The target was putidaredoxin, a bacterial protein.

Target sequence: MPSAVFELPDGAELVLDVPDDWSLMEAARRDGLEGIVAECGGGAICGTCHVQVDAAWFGRLDPPGMAEQALLEVVPERCPTSRLSCQVIMTPELDGIRLRVPSAQLEM

Starting nanobody, numbered sequentially rather than by an antibody scheme: QVQLVETGGGSVQAGDSLTLSCAASERIDDFIVLGWYRQVPGKEREPVAALITFIDKPNYADSVEGRFTISRDNAKNTMYLRMSSLKPEDTAVYYCAAVRHDERGRLVVYWGQGTQVTVSS

Computed backbone of the complex, before any changes:
């Protein structure tokens, strides 16, 4: 089972199992990761599932599409490795991917 | 099935203004992003303007900032692109787009069929 490592704002790390072809957001939602799930779960609003991908992993991801790029321009704590976790799809090549959960997400 | 229909394209002179419309078959409030994109033959489709609906915030490509305005009329289920101070470089097929999540939370983009804008020098 592939896994992803989520670093929380307080520095704690959570390792989540992420099946192939699942998004990182789907796994976070399943396991109740509140820094992501609360915003996405209520309306499946992708702009509230922002993660910062570790630089060692960022280059392995497919580039964000046009819709993701538009949403990323307005997320709090945007950085060069920012992605929306609903758009990062697990593959065996991404097993062990590391992300940081920002302290704030785009609010409705 | 979401359908988007662009109107308002045409041929104009440099410096002219033109307003594009995009009528949606569903409520445009139900989408998280409304947008306008354009494509020159032989190039990839590029973003022009986007509106993040739930915070009502527009953003624009640098090349059109200050000249183009995205807007919407929810009662008419229609979004607009007002283009002013048009340049020959703005010549392209313009597409409207609407974005929402599918049931798995992935972004789905619905596209219109496109309308030609031609700006002569």
């Amino acid at each position: 089972m592939p896994s992803a490592v989520f670093e929380l704002p307080d520095g704690a790390e959570l390792v989540l199992d992420v099946p192939d072809d699942w998004s990182l957001m789907e796994a976070a939602r399943r396991d109740g990761l509140e820094g992501i799930v609360a915003e996405c779960g209520g309306g499946a609003i992708c702009g509230t599932c922002h993660v910062q991908v570790d630089a060692a992993w960022f280059g392995r991801l497919d580039p964000p599409g046009m819709a993701e790029q538009a949403l990323l321009e307005v997320v709090p704590e945007r950085c060069p490795t920012s992605r929306l976790s609903c758009q990062v799809i697990m593959t065996p090549e991404l097993d062990g991917i590391r992300l940081r959960v920002p302290s704030a997400q785009l609010e409705m | 099935q979401v359908q988007l229909v662009e109107t308002g394209g045409g041929s104009v002179q440099a410096g002219d203004s033109l307003t594009l419309s995009c009528a949606a078959s569903e409520r445009i409030d139900d989408f998280i992003v409304l947008g306008w994109y354009r494509q020159v033959p032989g190039k990839e489709r590029e973003p022009v303007a986007a509106l993040i609906t739930f915070i009502d915030k527009p953003n624009y490509a640098d090349s059109v900032e200050g000249r183009f305005t995205i807007s919407r009329d929810n009662a008419k289920n229609t979004m607009y692109l007002r283009m002013s101070s048009l340049k020959p470089e703005d010549t392209a097929v313009y597409y409207c787009a609407a974005v929402r999540h599918d049931e798995r939370g992935r972004l789905v983009v619905y596209w219109g069929q496109g309308t030609q804008v031609t700006v002569s020098s």

All structures and binding effects described here were computed, with none measured in an experiment.

## Trial 1: G105->P/R106->V

In the binder's CDR3, G105 grazed the target's M25, C86 and Q87. Its neighbor R106 formed a salt bridge with target E26, hydrogen-bonded to the D21 backbone and lay against I89. Changing both ranked far lower, and the starting sequence remained the working design. No reliable complex emerged. Proline restricts a backbone that glycine leaves flexible, and valine cannot form a salt bridge, so either could have been responsible.

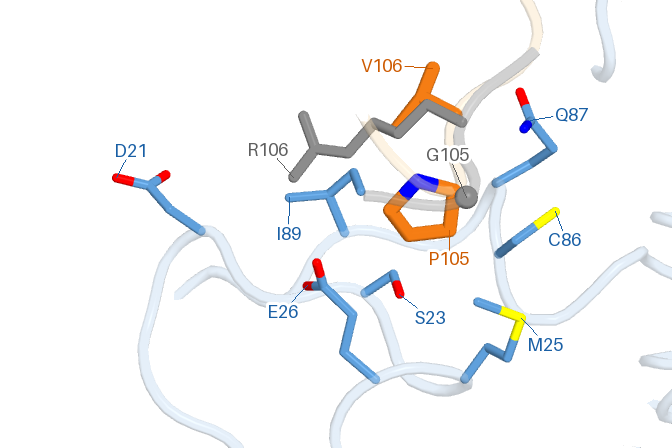
G105->P/R106->V near target D21, E26, Q87 and I89, with old side chains in gray, new ones in orange and target residues in blue. Dashes in these pictures mark polar contacts in a single prediction; some don't hold up in repeat predictions, and the text doesn't count them.

## Trial 2: L107->F

Binder L107, also in CDR3, sat among the target's C46, A67, E68, L71 and Q87. Phenylalanine was predicted to bind better and entered the working design. It kept those neighbors and added a backbone hydrogen bond to Q87, while binder V33 reached target A67 and binder H101 reached target C40. The larger ring probably filled this partly hydrophobic site more completely.

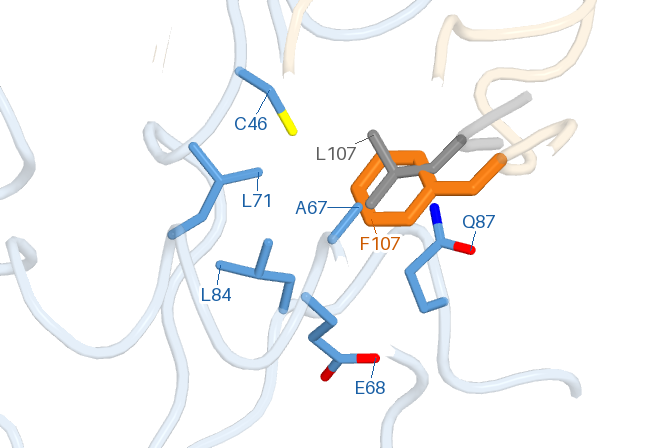
L107->F among target C46, A67, E68, L71, L84 and Q87.

## Trial 3: I32->T/G35->Y/V99->S

In CDR1, I32 rested against target A44, I45 and C46, and G35 only brushed target M66. V99, in CDR3, touched target A67. The three changes together were predicted to be severely damaging and were dropped. With no dependable bound structure, the cause was unclear, although trading two hydrophobic residues for polar ones while adding a bulky ring may have upset the fit.

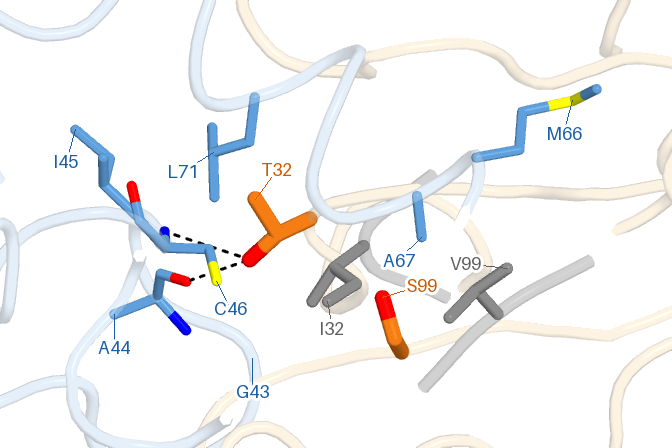
I32->T and V99->S near target A44, I45, C46, M66 and A67.

## Trial 4: I55->L/V99->S/V109->D

I55, in CDR2, touched target V74 and M108. In CDR3, V99 met target A67, and V109 had no lasting partner. This variant ranked higher and became the working design.

The new residues made little contact: L55 skimmed V74, S99 skimmed M66 and A67, and D109 stayed clear of the target. Elsewhere, binder R106 gained a salt bridge with target D21, binder V33 shifted from target L71 to A70, and binder H101 lost hydrogen bonds to target C40 and G43. These contacts did not clearly explain the gain.

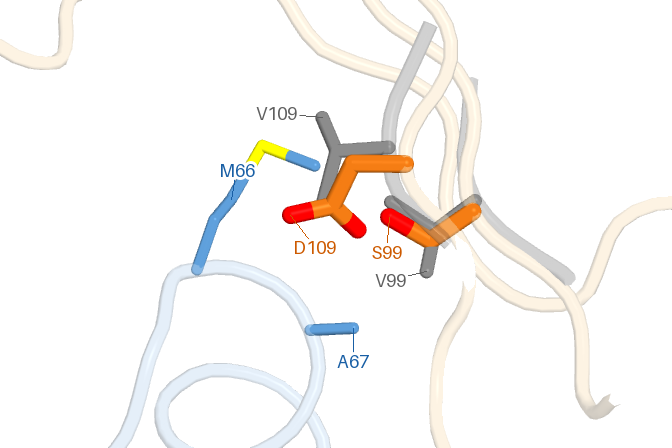
V99->S and V109->D, shown with target M66 and A67.

## Trial 5: F107->L

Binder F107 now touched target C46, A67, E68, L71, L84 and Q87. Going back to leucine was predicted to bind worse, so phenylalanine stayed. Leucine lost C46, L71 and L84, and the backbone hydrogen bonds from binder positions 105 and 107 to target Q87 disappeared. Together with trial 2, this suggested that the ring both filled the site and helped seat the loop.

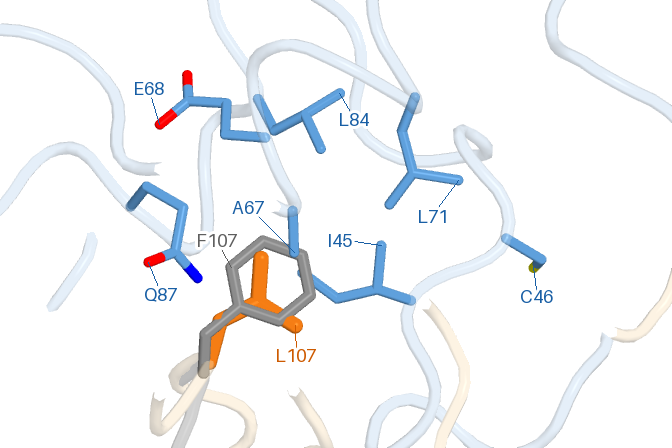
F107->L among target C46, A67, E68, L71, L84 and Q87.

## Trial 6: I32->F/F54->I/L55->V

Binder I32 lay against target I45, C46 and L71. In CDR2, F54 spanned target I45, L71, L106 and M108, while L55 grazed target V74. The variant ranked lower and was set aside. F32 kept only L71, I54 kept only I45, and V55 lost touch. Binder V33 and W111 picked up target L71 and M66, respectively, but thinner coverage of the hydrophobic patch probably outweighed that.

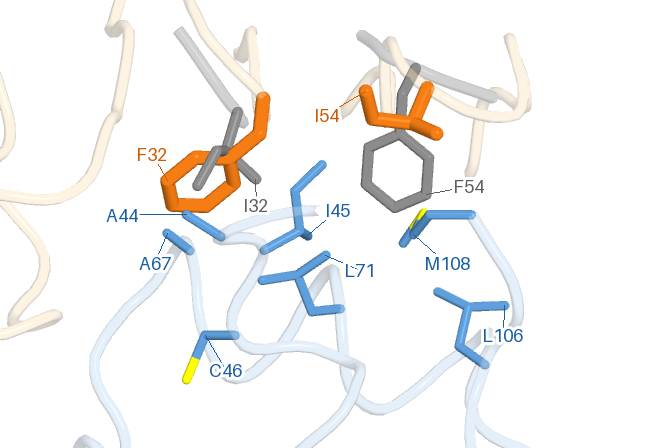
I32->F and F54->I near target I45, C46, L71, L106 and M108.

## Trial 7: G35->K/L55->M

Binder G35 and L55 made only glancing contact, with target M66 and V74, respectively. Lengthening both was predicted to be damaging, and neither change was kept. K35 leaned on M66 and hydrogen-bonded to its backbone, and M55 reached target L106, while binder I52 lost target A70. The new contacts did not account for the decline, though confining a charged lysine at the interface may have carried a cost.

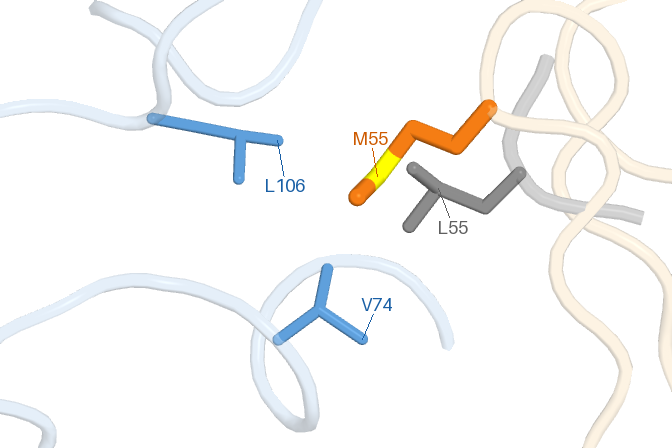
L55->M beside target V74 and L106.

## Trial 8: R104->P

R104, in the binder's CDR3, formed salt bridges with target D21 and E26 and hydrogen-bonded to the D21 backbone. With proline there, the design was predicted to bind worse, so arginine remained. P104 merely brushed E26. Losing a long, positive side chain beside this acidic patch was the likely cause, although proline may also have strained the loop.

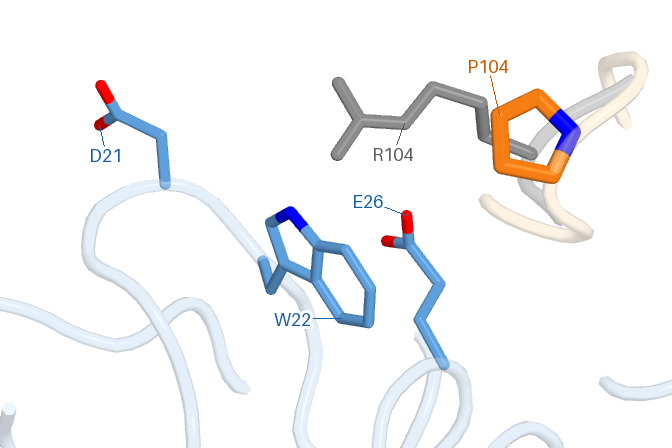
R104->P near target D21, W22 and E26.

## Trial 9: R106->K

Binder R106 also paired with target D21 and E26, hydrogen-bonded to the D21 backbone and touched I89. Lysine was predicted to be tolerated, ranking about level, and the working design stayed as it was. K106 retained only the I89 contact. The specific salt bridges here therefore seemed dispensable, at least with a positive charge still in place and binder R104 next to the same patch.

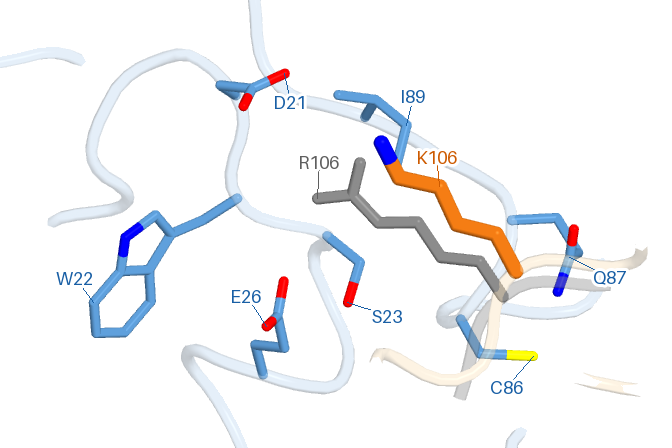
R106->K near target D21, E26 and I89.

## Trial 10: F54->W

The ring of binder F54 covered target I45, L71, L106 and M108. Tryptophan left the ranking essentially unchanged and was not adopted. It gave up L71 but added target C46 and E107, with a hydrogen bond to the C46 backbone. Binder H101 also regained its bonds to target C40 and G43. The patch appeared to accept either aromatic residue, and the extra hydrogen bonds brought no evident benefit.

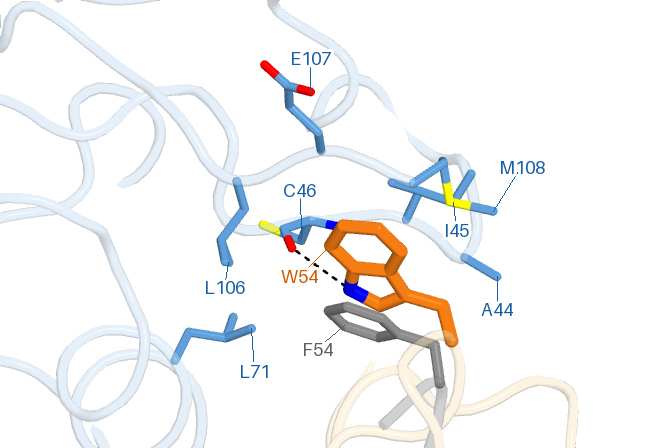
F54->W among target I45, C46, L71, L106, E107 and M108.

## Trial 11: I32->T/H101->F

Binder I32 contacted target I45, C46 and L71, and H101, in CDR3, rested on C46. The pair of changes ranked about the same as the working design, which was retained. T32 only grazed L71, F101 only grazed target C86 and Q87, and binder F107 lost target L84. Neither original side chain seemed essential, unless one change offset the other.

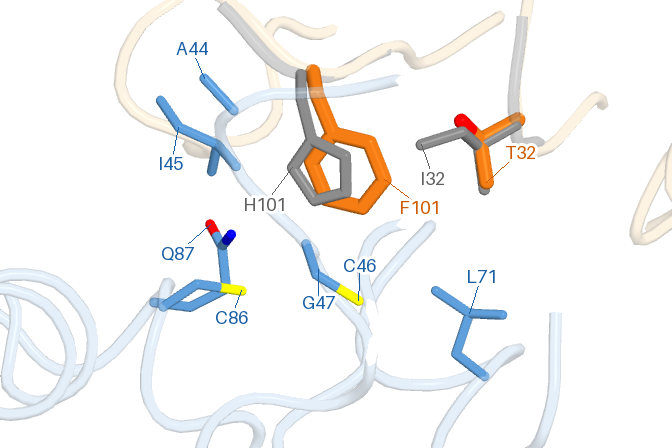
I32->T/H101->F near target I45, C46, L71, C86 and Q87.

## Trial 12: V33->S/S99->K

V33, in CDR1, sat against target A67 and A70, and binder S99 lightly touched M66 and A67 on the same helix. This variant was predicted to bind far worse and was discarded. It produced no trustworthy complex. Serine may have removed useful hydrophobic contact, or lysine may have been too long and charged for the space beside the helix.

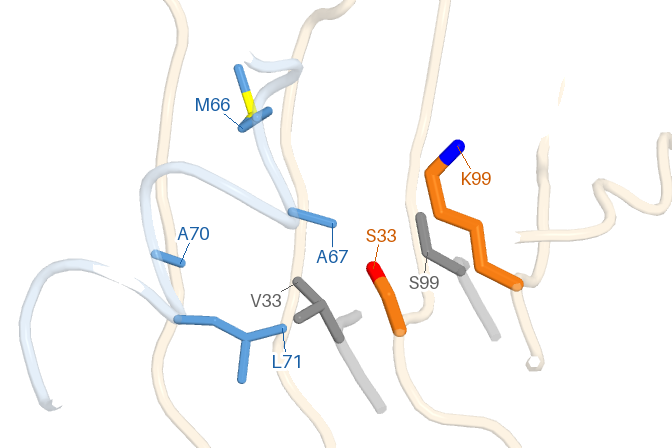
V33->S/S99->K beside target M66, A67, A70 and L71.

## Trial 13: G105->A/R106->E

The backbone of binder G105 hydrogen-bonded to target Q87, while R106 engaged target D21, E26 and I89. Replacing them ranked lower, leaving the working design unaltered. A105 preserved the Q87 bond, but E106 lost the polar interactions and only skimmed Q87 and I89. Binder F107 also lost target L84. Since lysine had been tolerated without the salt bridges, a negative charge near the acidic patch was a plausible cause, though alanine could have contributed.

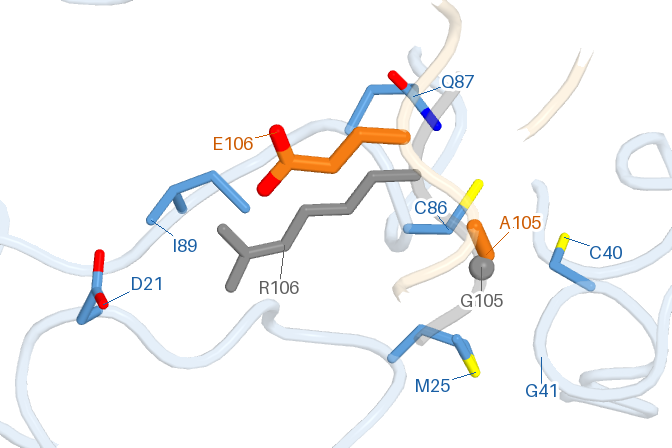
G105->A/R106->E near target D21, C86, Q87 and I89.

## Trial 14: G35->Y/H101->L

Binder G35 still made just a glancing contact with target M66, and H101 lay on target C46. These changes were predicted to be advantageous, and both joined the working design.

Y35 settled against M66 and hydrogen-bonded to the target's A67 backbone, while L101 kept the C46 contact. Binder D109 and W111 also met M66, and binder L55 reached target L106, although contacts with target A70 and E68 thinned. Enclosing the methionine may have helped, as may a more hydrophobic partner for C46, but neither change was tested alone. Every change from trial 3 had now appeared in a variant that held or improved its rank, so that earlier loss probably depended on the combination or its background.

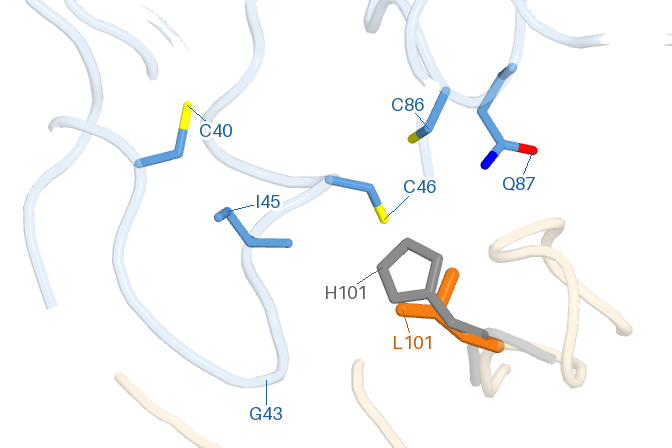
H101->L near target C40, I45, C46, C86 and Q87.

## Trial 15: D56->N

D56, in the binder's CDR2, had no persistent contact with the target. Asparagine was predicted to be neutral and was not carried forward. It also stayed clear of the target, which probably explained why removing the charge mattered so little.

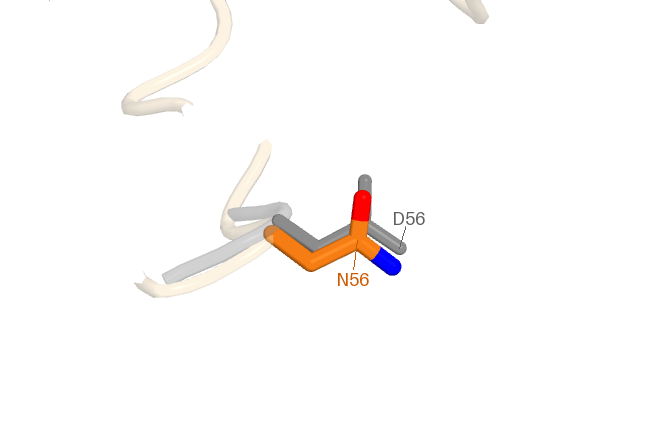
D56->N, with no target residue close enough to be drawn.

## Trial 16: V33->M/F107->L/D109->F

Binder V33 touched target A67 and A70, and binder D109 touched target M66. Binder F107 lay among target C46, A67, L71 and Q87, with its backbone bond to Q87. The variant ranked far lower and was rejected. No credible bound arrangement was found. Leucine at 107 had already been unfavorable alone, and bulkier residues at 33 and 109 may have crowded the target's helix as well.

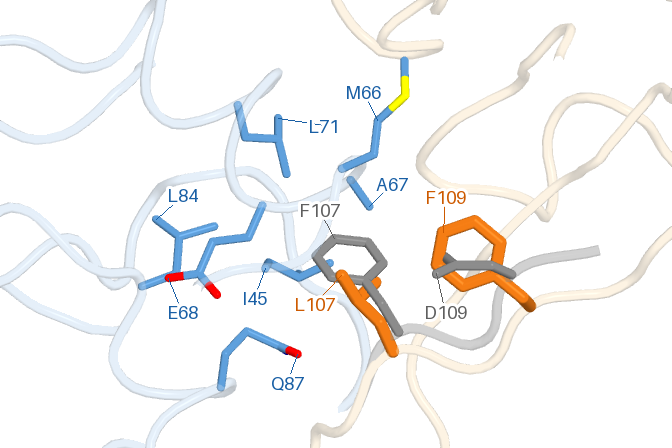
F107->L and D109->F near target M66, A67, E68, L71 and Q87.

## Trial 17: I52->V/L55->Y/R104->K

In CDR2, I52 contacted target L71 and V74, and L55 contacted target L106. Binder R104 held its salt bridges to target D21 and E26. Together the changes were predicted to bind worse, and none was kept. V52 traded V74 for A70, Y55 stayed on L106, and K104 lost steady contact. Binder F54 also lost target L71 and L106, and binder R106 lost its bridge to target E26. Both the hydrophobic and charged contacts had eroded, so no single change could be blamed.

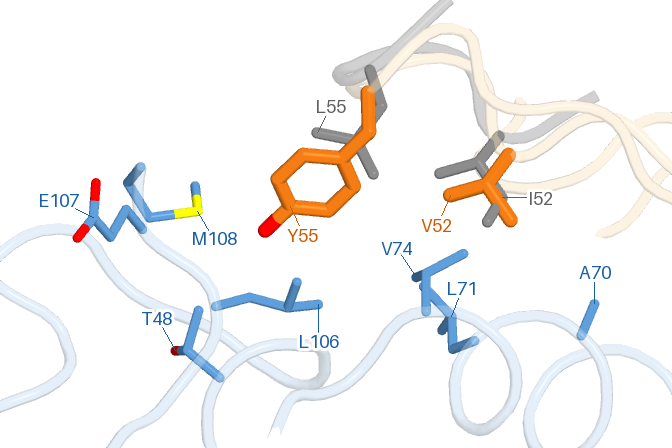
I52->V and L55->Y near target A70, L71, V74 and L106.

## What this target wants from a binder

The best design came from trial 14 and carried G35->Y/I55->L/V99->S/H101->L/L107->F/V109->D. It ranked far higher than the start, and its interface was predicted with confidence.

Final sequence: QVQLVETGGGSVQAGDSLTLSCAASERIDDFIVLYWYRQVPGKEREPVAALITFLDKPNYADSVEGRFTISRDNAKNTMYLRMSSLKPEDTAVYYCAASRLDERGRFVDYWGQGTQVTVSS

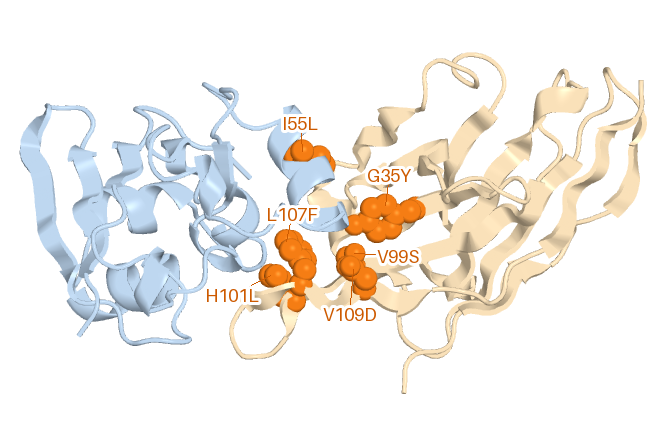
The whole final complex, with the target in pale blue, the binder in pale orange and side chains that differ from the start as orange spheres.

The predictions favored a mostly hydrophobic interface with positive charge at one edge. The clearest preference was for phenylalanine over leucine at binder position 107, among target C46, A67, L71 and Q87. At binder position 54, either phenylalanine or tryptophan suited the patch around target L106 and M108. The best design also covered the target's M66–V74 helix with binder V33, Y35 and I52, and placed binder L101 on target C46, though these residues were never tested singly.

Facing the target's acidic D21 and E26, the predictions favored arginine at binder position 104 and accepted arginine or lysine at 106. They argued against proline at 104 and, less directly because other changes came along, against proline at 105, valine or glutamate at 106, lysine at 35 or 99, a smaller residue at 54, and replacing V33. Extra hydrogen bonds alone did not reliably improve predicted binding.